# Antibody Fv substitutions against a Deinococcus DUF3168 protein

The site on this DUF3168 domain-containing protein from Deinococcus posed a problem of mixed chemistry. Its helices and adjoining loops set charged side chains among aliphatic ones, so a binder had to cover nonpolar surface while providing partners for the polar groups it buried. All structures and binding changes described here were predicted computationally, and none was confirmed by measurement.

Target sequence: MLDTLALARDTLLALPDVPPVLMRGQPDPGGEEVIVLDRVADTGAPGYRRAATAKLLQITCYAPSVQRALELTALARSALAEVGFGFIGSRPAPDGTGELSEYRR

Starting Fv: VH: EVQLQQSGGELAKPGASVKMSCKSSGYISPETQIHWAKQAAGAGLEWIGYIKLMSGETAYNAAFKGKATLAADKSSSTAYMAAAALTSEDSAVYYCARNIGRLLYYWGQGTTLTVSS VL: DVLMTQAPLTLPVSLGDQASISCRSSQALSKKKGYTYLEWYLQKPGQSPALLIYKASVRASGVPDRFSGSGSGTDFTLKISRVEAEDLGVYYCFQSLSDVSTFGGGTKLEIK

Here is the predicted structure of the unmutated complex.
């Protein structure tokens, strides 16, 4: 019984040398790097709507440097592509040293 | 969600051949593998091998080389396992499983093969 | 091929007991620090196997925290802190070190 977040979590955690992977709201273990997963309602482009059950996966890779956050994001993007997540885009995390990326499956 | 649908049970005589299928739904990548395992009645799981759906690349348990042959049809996302020169020792449930990385993450329902004299 | 040996073959328990299952490999299951190519699968009665634990100690999504895996090198352990009826079935360790993989012989967890 797996959902979109469960699939993403296990896909990322199956990678070698991956930092902790948390769902939004889970306790932060306090390390230097963390990947945070969230499922966001599909807010698509204006005037365009996907099926009502479509889900956006948001991941935010936090790290001590921007370069490392981008490296983690590239690794995550590649792994998620192998299981059918389509990359939408990425941007700096608003709340720390990190990179936020969004995916549609 | 990815689901694996295996072909129906088979009844065979000694010396015959069988070909069973495992159809995967969902996204297929170059790294997608279908693994096969045998479970004889009252016995544990034995890993047979895998095939990559897109390339046809295989790996086999040495014990099954010459007994099992794996094939794939990427256009239908279907893997096949064939076995020839069947004996009663080939009677088992055969499972397929689809990977995520090194993990056997999705499993089919199993195909029962009964070889009777 | 890497040999995988489980003990015990059969593990009778009462509900609420702690259970411990051993798995040993003929080779170390690590190529890099921090990654162990050891999984546990559970096959409940009448069902297909399902992934339970990977990397020796990481629970698959949806697996209750009463399950824990540990070990490194060639010695691995699966523990269940309080057995529930839904935990009954056969547990298999599995090595995924290379392209050729191996199941352990299985441990049947059953009611006394």
């Amino acid at each position: 019984m797996l959902d979109t977040l469960a699939l993403a979590r296990d896909t990322l955690l199956a990678l070698p040398d991956v930092p902790p992977v948390l769902m939004r709201g889970q306790p932060d273990p306090g390390g230097e790097e963390v990947i945070v997963l969230d499922r966001v309602a599909d807010t698509g482009a204006p005037g365009y709507r996907r099926a009502a059950t479509a889900k956006l996966l948001q991941i935010t890779c936090y790290a001590p440097s921007v370069q490392r956050a981008l490296e983690l994001t590239a690794l995550a993007r590649s792994a998620l592509a192998e299981v059918g997540f389509g990359f939408i885009g990425s941007r700096p995390a608003p709340d720390g040293t990190g990179e936020l990326s969004e995916y549609r499956r | 969600e990815v689901q694996l649908q295996q072909s129906g049970g088979e009844l065979a005589k000694p010396g015959a051949s069988v070909k069973m299928s495992c159809k995967s739904s969902g996204y297929i990548s170059p790294e997608t593998q279908i693994h096969w395992a045998k479970q004889a009645a009252g016995a544990g799981l034995e890993w047979i091998g895998y095939i990559k759906l897109m390339s046809g690349e295989t790996a086999y348990n040495a014990a099954f080389k010459g007994k099992a042959t794996l094939a794939a049809d990427k256009s239908s996302s279907t893997a096949y396992m064939a076995a020839a020169a069947l004996t009663s020792e080939d009677s088992a449930v055969y499972y397929c499983a689809r990977n995520i990385g090194r993990l056997l993450y999705y499993w089919g329902q199993g195909t029962t093969l009964t070889v009777s004299s | 091929d890497v040999l995988m040996t489980q003990a015990p073959l059969t593990l009778p328990v009462s509900l609420g007991d702690q259970a411990s299952i051993s798995c040993r490999s003929s080779q170390a299951l690590s190529k890099k620090k921090g990654y162990t190519y050891l999984e546990w699968y559970l096959q409940k009665p009448g069902q297909s196997p399902a992934l339970l634990i990977y990397k020796a100690s990481v629970r698959a999504s949806g697996v209750p925290d009463r399950f824990s895996g540990s070990g490194s090198g060639t010695d691995f352990t699966l523990k269940i802190s309080r057995v529930e009826a839904e935990d009954l079935g056969v547990y298999y360790c599995f090595q995924s070190l290379s392209d050729v993989s191996t199941f352990g012989g299985g441990t049947k967890l059953e009611i006394k």

Numbering runs sequentially along each chain rather than following an antibody scheme. H: and L: mark the heavy and light chains, and unprefixed residues belong to the target. Each variant was built on and compared with the reference, the best design up to that point, initially the starting Fv.

## Variant 1: H:Glu31→Lys

H:Glu31, in CDR-H1, lay against the like-charged Glu82. Replacing it with lysine left predicted affinity essentially unchanged. H:Lys31 kept the packing and formed a salt bridge with Glu82, but the cost of desolvating the charges may have offset their attraction. The substitution was not retained.

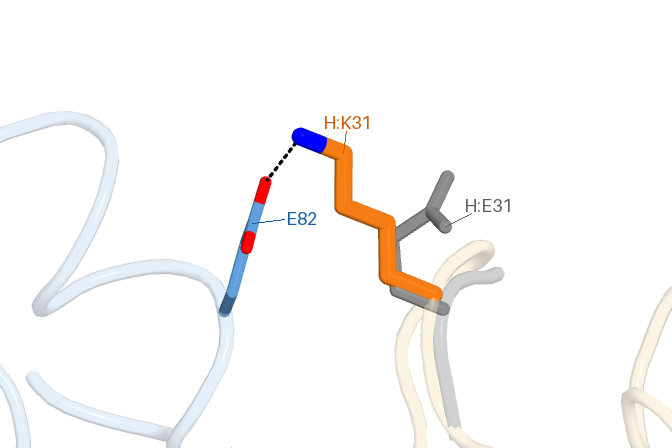
H:Glu31→Lys beside Glu82, with the old side chain gray, the new one orange and target residues blue. The close-ups each come from a single predicted structure, whose polar contacts are dashed; the discussion ignores those that don't recur across predictions.

## Variant 2: H:Pro30→Tyr + L:Ser61→Trp

H:Pro30 in CDR-H1 only grazed Glu82. L:Ser61 in CDR-L2 packed on Ala6 and hydrogen-bonded to the Ala6 backbone, Arg9 and Asp10, also engaging Asp10 through its own backbone. The pair was predicted to weaken binding greatly and was discarded. No reliable complex emerged. Tryptophan may have been too bulky for the serine's niche, although neither substitution was isolated.

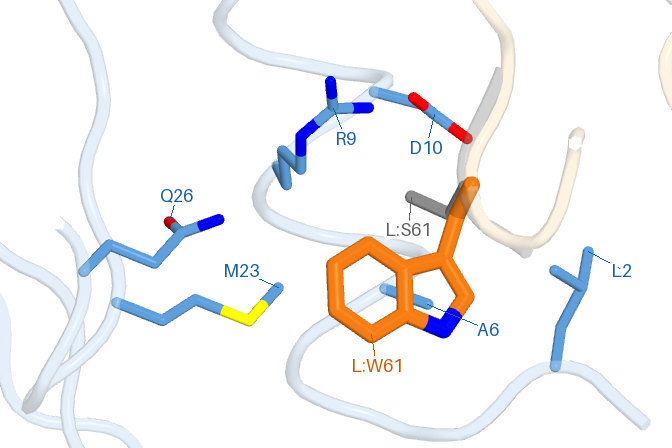
L:Ser61→Trp with Leu2, Ala6, Arg9, Asp10, Met23 and Gln26.

## Variant 3: L:Ser61→Lys

Here the serine linking Ala6, Arg9 and Asp10 was replaced alone. Predicted affinity fell steeply, and the binding mode became uncertain. Lysine could in principle pair with Asp10, but it probably could not reproduce the short-range hydrogen bonds of a hydroxyl, and Arg9 might have repelled it. The reference stood.

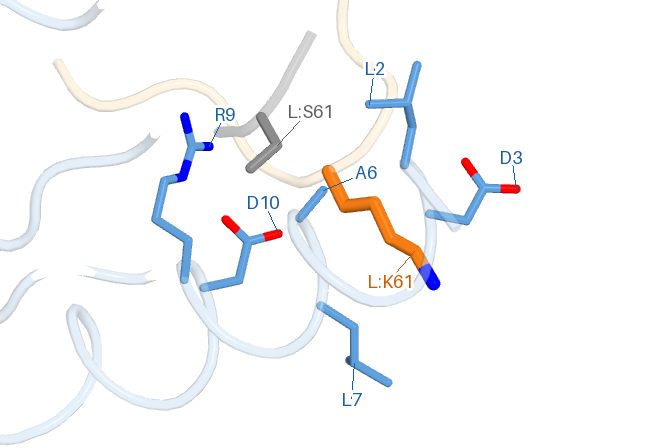
L:Ser61→Lys with Leu2, Asp3, Ala6, Leu7, Arg9 and Asp10.

## Variant 4: H:Tyr105→Met + L:Ser61→Pro

H:Tyr105 in CDR-H3 packed against Asp10 and, like L:Ser61, hydrogen-bonded to it. This variant underperformed badly in silico and was dropped without yielding a dependable structure. Methionine has no hydroxyl, and proline has neither a hydroxyl nor a backbone NH, so together they plausibly deprived Asp10 of donors.

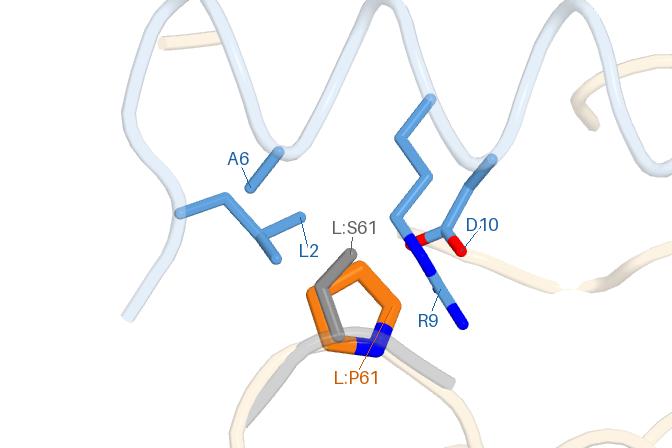
L:Ser61→Pro laid onto the earlier design's pose, with Leu2, Ala6, Arg9 and Asp10.

## Variant 5: H:Tyr27→Arg + L:Ser61→Leu

H:Tyr27 in CDR-H1 covered Glu82, Val83 and Gly84, while L:Ser61 bonded to the helix around Arg9. The variant was a far poorer predicted binder and was set aside. It could not be placed with confidence. Loss of the flat ring, a nonpolar leucine among polar partners, or both could have been responsible.

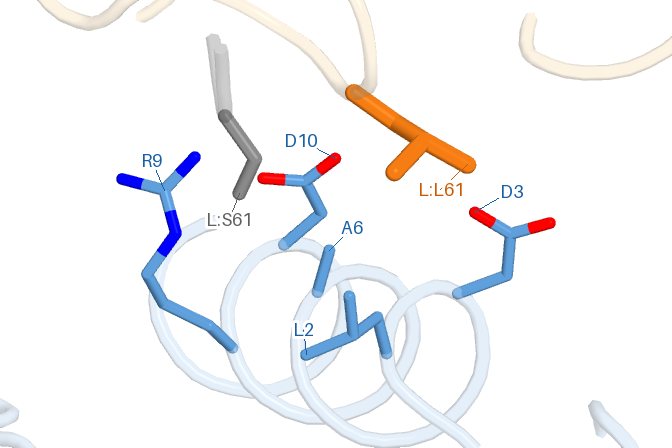
L:Ser61→Leu with Leu2, Asp3, Ala6, Arg9 and Asp10.

## Variant 6: L:Ala60→Val

L:Ala60 in CDR-L2 made only marginal contact with Arg9 and Asp10. Valine was predicted to weaken binding sharply, so alanine stayed. With no trustworthy model of the complex, the cause was unclear, but branching close to the backbone may have disturbed neighboring L:Ser61.

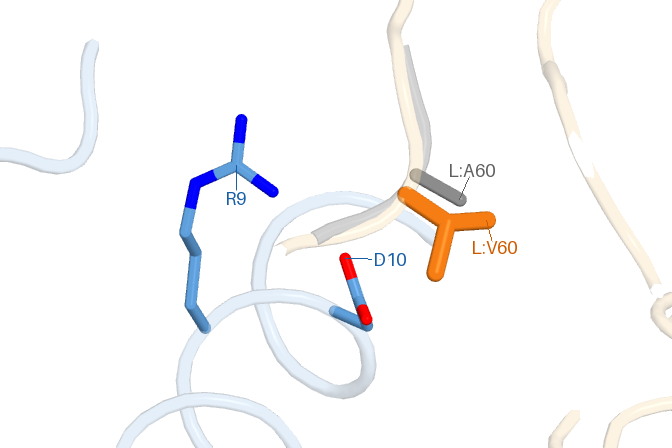
L:Ala60→Val with Arg9 and Asp10.

## Variant 7: H:Tyr27→Val + H:Ser29→Asp

In CDR-H1, H:Tyr27 rested on Glu82 through Gly84, and H:Ser29 packed on and hydrogen-bonded to Glu82. Predicted affinity fell markedly, and the pair was rejected. The variant's orientation on the target was unresolved. Valine offered less packing surface and aspartate would have brought negative charge near Glu82, but their effects could not be separated.

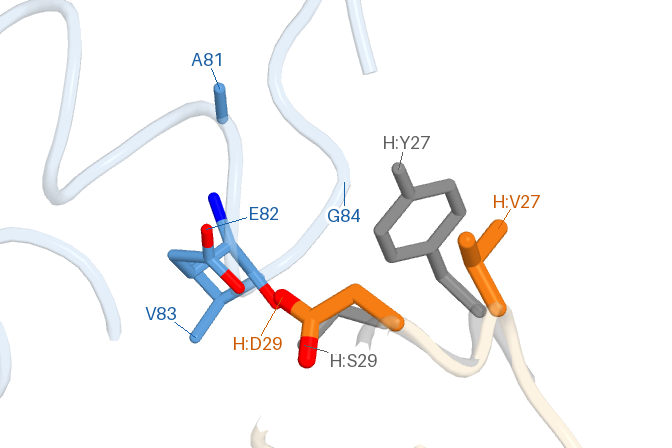
H:Tyr27→Val + H:Ser29→Asp laid onto the earlier design's pose, with Ala81, Glu82, Val83 and Gly84.

## Variant 8: H:Tyr106→Asp + L:Ser61→Asn

H:Tyr106 in CDR-H3 brushed Leu7, whereas L:Ser61 was closely engaged with Ala6, Arg9 and Asp10. The combination underperformed by a wide margin in silico and was not kept. No convincing binding geometry was found. Aspartate may have suited this acidic, partly nonpolar surface poorly, or asparagine may have failed to mimic serine.

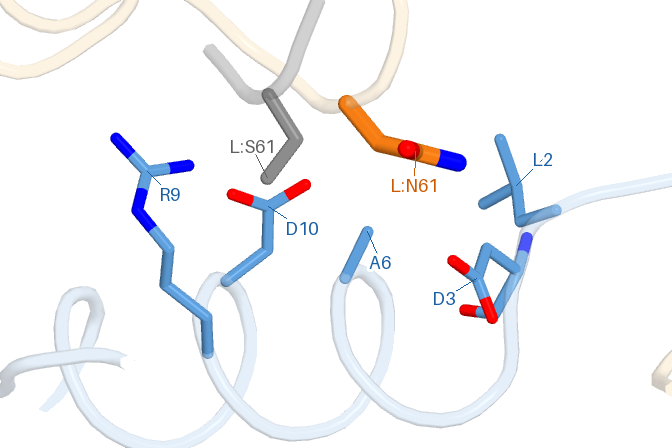
L:Ser61→Asn with Leu2, Asp3, Ala6, Arg9 and Asp10.

## Variant 9: H:Glu31→Thr

H:Glu31, which packed on Glu82, was exchanged for a short, neutral residue. The result was a much poorer predicted binder with an ill-defined pose, and the reference was unchanged. Since lysine had been tolerated, this position may have depended more on a long side chain without β-branching than on a particular charge.

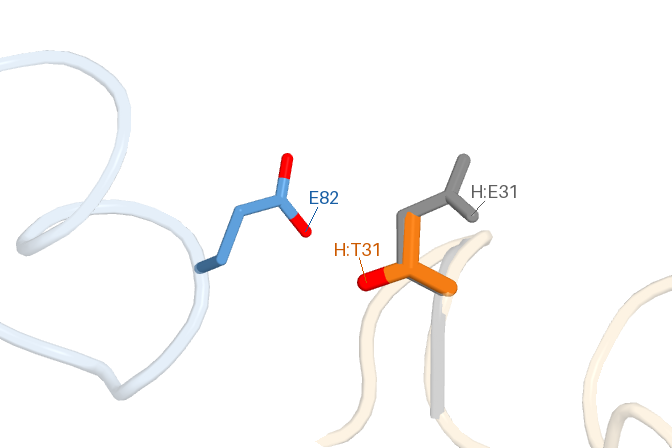
H:Glu31→Thr laid onto the earlier design's pose, with Glu82.

## Variant 10: L:Ala60→Lys

L:Ala60, at the fringe of Arg9 and Asp10, was next replaced by lysine. This was predicted to strengthen binding, and the variant became the reference. L:Lys60 still made only glancing contact with those residues, and H:Glu31 lost its packing on Glu82, so the contacts did not explain the gain. Unlike valine, a flexible lysine might have fitted without disturbing the loop while adding attraction to an acidic target.

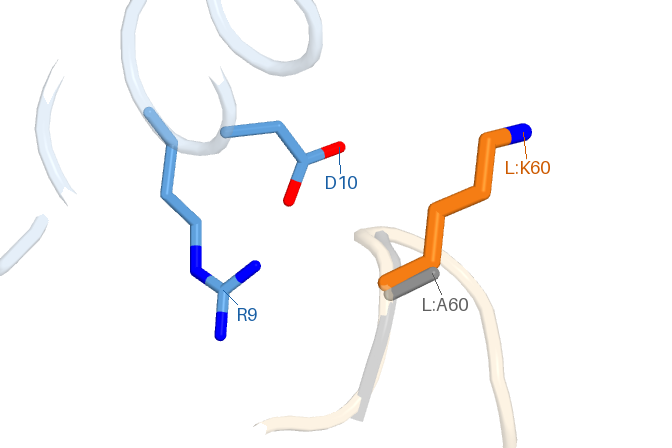
L:Ala60→Lys with Arg9 and Asp10.

## Variant 11: H:Ile100→Val + H:Arg102→Pro

In CDR-H3, H:Ile100 packed on Thr11 and Val83, and H:Arg102 had no persistent target contact. The variant outperformed the reference in silico and replaced it. H:Val100 kept the same partners, and H:Pro102 lightly touched Ala14. H:Tyr105 gained packing on Leu7 and H:Glu31 returned to Glu82, while H:Tyr27 left Val83. A smaller side chain and a stiffer loop may have improved the fit, but neither could be credited alone.

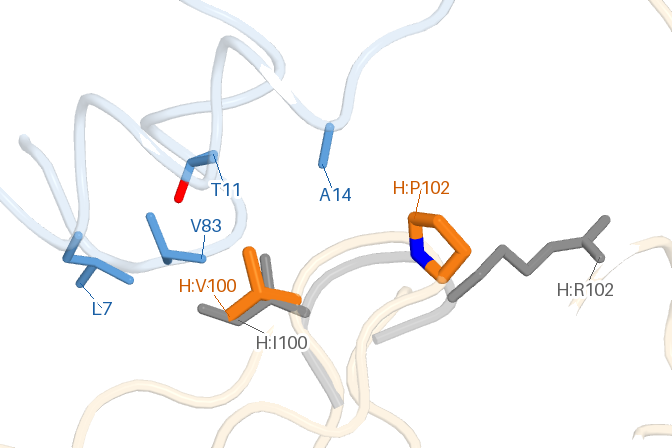
H:Ile100→Val + H:Arg102→Pro with Leu7, Thr11, Ala14 and Val83.

## Variant 12: L:Lys55→Phe

L:Lys55 in CDR-L2 hydrogen-bonded to the backbone of Leu13. With phenylalanine, predicted affinity fell drastically, so lysine was retained. The modelled complex was too uncertain to interpret, but a ring with no donor would presumably have left the Leu13 carbonyl without its partner.

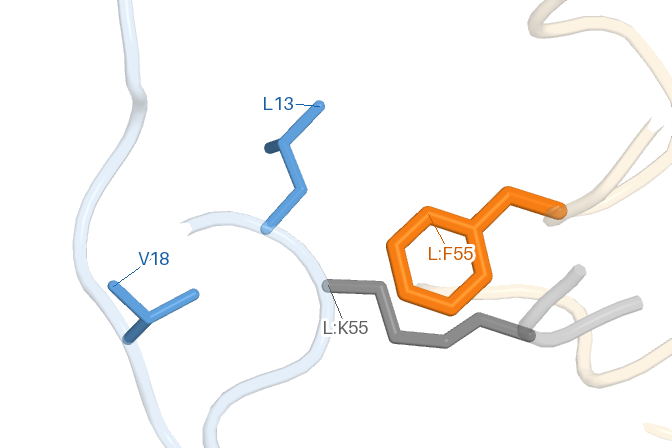
L:Lys55→Phe with Leu13 and Val18.

## Variant 13: L:Ser61→Asn

Asparagine was now tested alone in place of the serine bonded to Ala6, Arg9 and Asp10. The variant was a poorer predicted binder and was not adopted. L:Asn61 packed on Ala6 and Arg9 and kept the backbone bond to Asp10, but the side-chain hydrogen bonds vanished. Polarity alone thus seemed insufficient, and the size and position of the hydroxyl probably mattered.

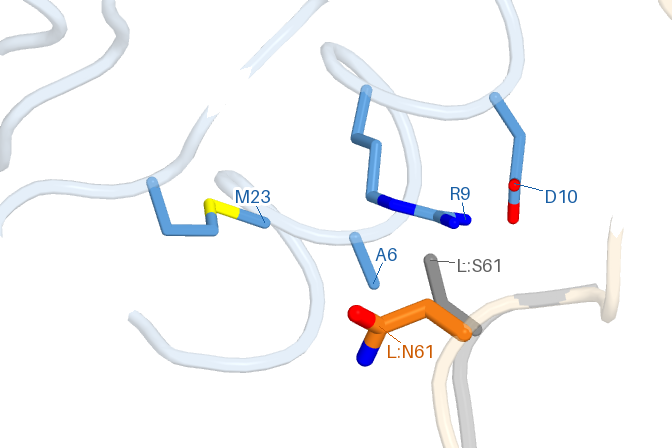
L:Ser61→Asn with Ala6, Arg9, Asp10 and Met23.

## Variant 14: L:Tyr54→Leu

The framework residue L:Tyr54 hydrogen-bonded to Asp10 and packed on Asp10 and Leu13. Leucine performed about equally in silico, and the reference kept tyrosine. L:Leu54 gave up Asp10 but packed on Leu13 and Ala14, and L:Val58 gained contact with Leu13. The added nonpolar packing apparently compensated for the lost hydrogen bond.

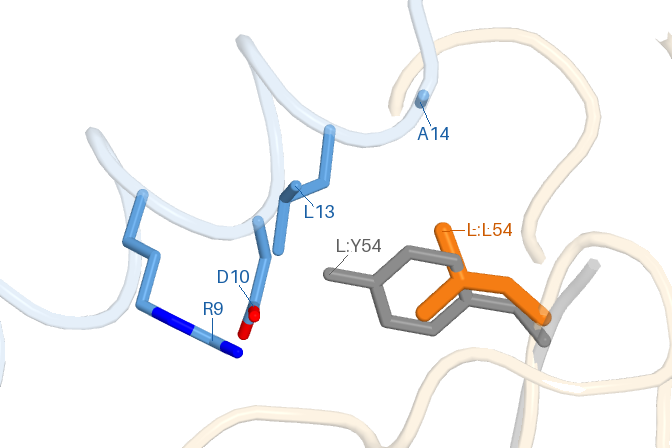
L:Tyr54→Leu with Arg9, Asp10, Leu13 and Ala14.

## Variant 15: H:Pro102→Val + L:Arg59→Lys

H:Pro102 skimmed Ala14, and L:Arg59 in CDR-L2 hydrogen-bonded to Arg9 through its own backbone. Together the substitutions were predicted to weaken binding, and both were discarded. L:Lys59 preserved the backbone bond, H:Val102 had no stable contact, and L:Tyr54 gained packing on Ala14. These small shifts explained little. Losing proline's rigidity was one possible cause, though the lysine could also have contributed.

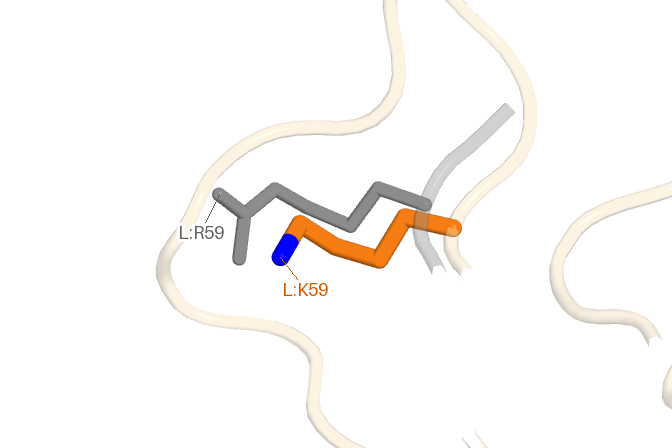
L:Arg59→Lys, with no target residue close enough to be drawn.

## Variant 16: H:Leu103→Ile

H:Leu103 in CDR-H3 packed on Ala14. Its isomer underperformed severely in silico and was rejected. H:Ile103 still touched Ala14, but contacts changed elsewhere. H:Tyr27 traded Gly84 for Ala81, H:Ser29 and H:Thr32 formed new hydrogen bonds to Glu82, H:Glu31 lost its packing, and H:Glu1 no longer lay near the like-charged Asp3. Several of these changes looked favorable, so they did not account for the loss. β-Branching may have strained the loop and shifted the heavy chain.

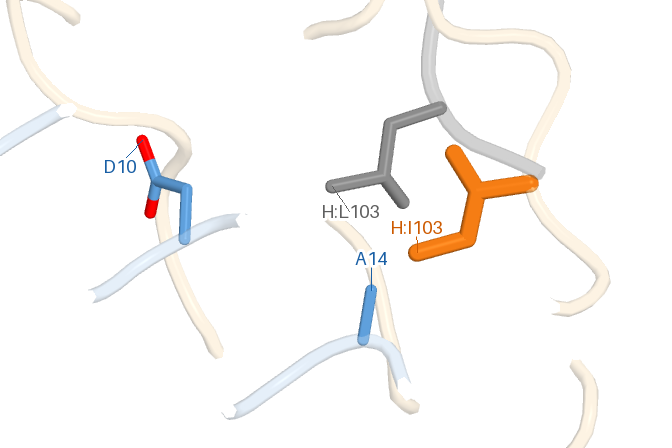
H:Leu103→Ile with Asp10 and Ala14.

## Variant 17: L:Tyr54→Val + L:Ser61→Arg

L:Tyr54 and L:Ser61 both hydrogen-bonded to Asp10, the former also packing on Leu13 and the latter on Ala6. Predicted affinity fell heavily, leaving the reference in place. No credible pose was obtained. Arginine probably fitted the serine's niche poorly, and valine may have been too short to compensate as leucine had, but neither was tested alone.

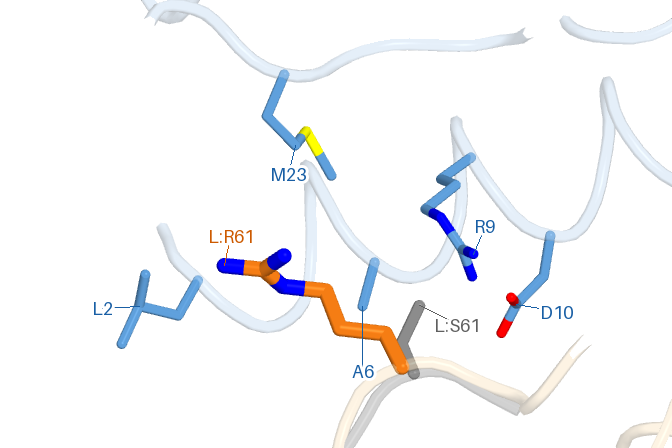
L:Ser61→Arg with Leu2, Ala6, Arg9, Asp10 and Met23.

## Final design

The best design was variant 11, carrying L:Ala60→Lys + H:Ile100→Val + H:Arg102→Pro. It was a far better predicted binder than the starting Fv, and its interface was modelled with confidence.

Final Fv: VH: EVQLQQSGGELAKPGASVKMSCKSSGYISPETQIHWAKQAAGAGLEWIGYIKLMSGETAYNAAFKGKATLAADKSSSTAYMAAAALTSEDSAVYYCARNVGPLLYYWGQGTTLTVSS VL: DVLMTQAPLTLPVSLGDQASISCRSSQALSKKKGYTYLEWYLQKPGQSPALLIYKASVRKSGVPDRFSGSGSGTDFTLKISRVEAEDLGVYYCFQSLSDVSTFGGGTKLEIK

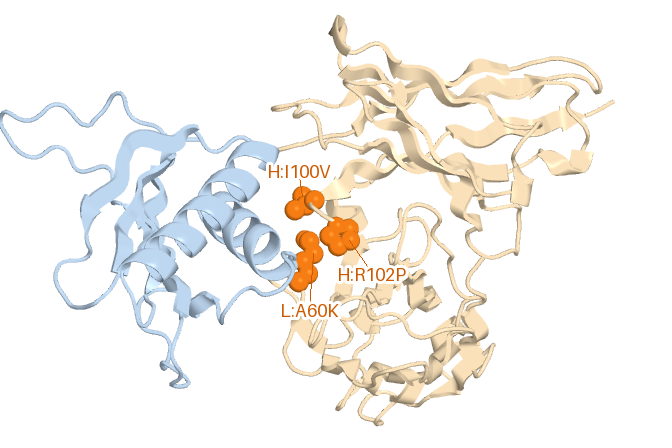
The final complex, with the target pale blue, the binder pale orange and side chains that differ from the start as orange spheres.

## What the predictions favored at this site

The predictions favored a polar anchor around Ala6, Arg9 and Asp10, centered on the small hydroxyl of L:Ser61, with H:Tyr105 also bonding to Asp10. Every variant that replaced this serine lost predicted affinity, although only lysine and asparagine were tested alone. L:Tyr54 could exchange its bond to Asp10 for leucine's packing. Farther along, L:Lys55 and L:Tyr35 bonded to the backbones of Leu13 and Ala14, suggesting a need for donors there, though L:Tyr35 was never varied.

The nonpolar surface was met by H:Val100 on Thr11 and Val83 and by H:Leu103 on Ala14, with valine favored jointly with H:Pro102. H:Tyr27 and H:Ser29 covered the Glu82 edge, where H:Glu31 could equally be lysine. At the periphery, L:Lys60 was preferred to alanine.

The models argued against larger side chains at L:61, phenylalanine at L:55, and the β-branched residues tried at H:31, H:103 and L:60. A new salt bridge or extra hydrogen bonds did not by themselves ensure a better predicted binder.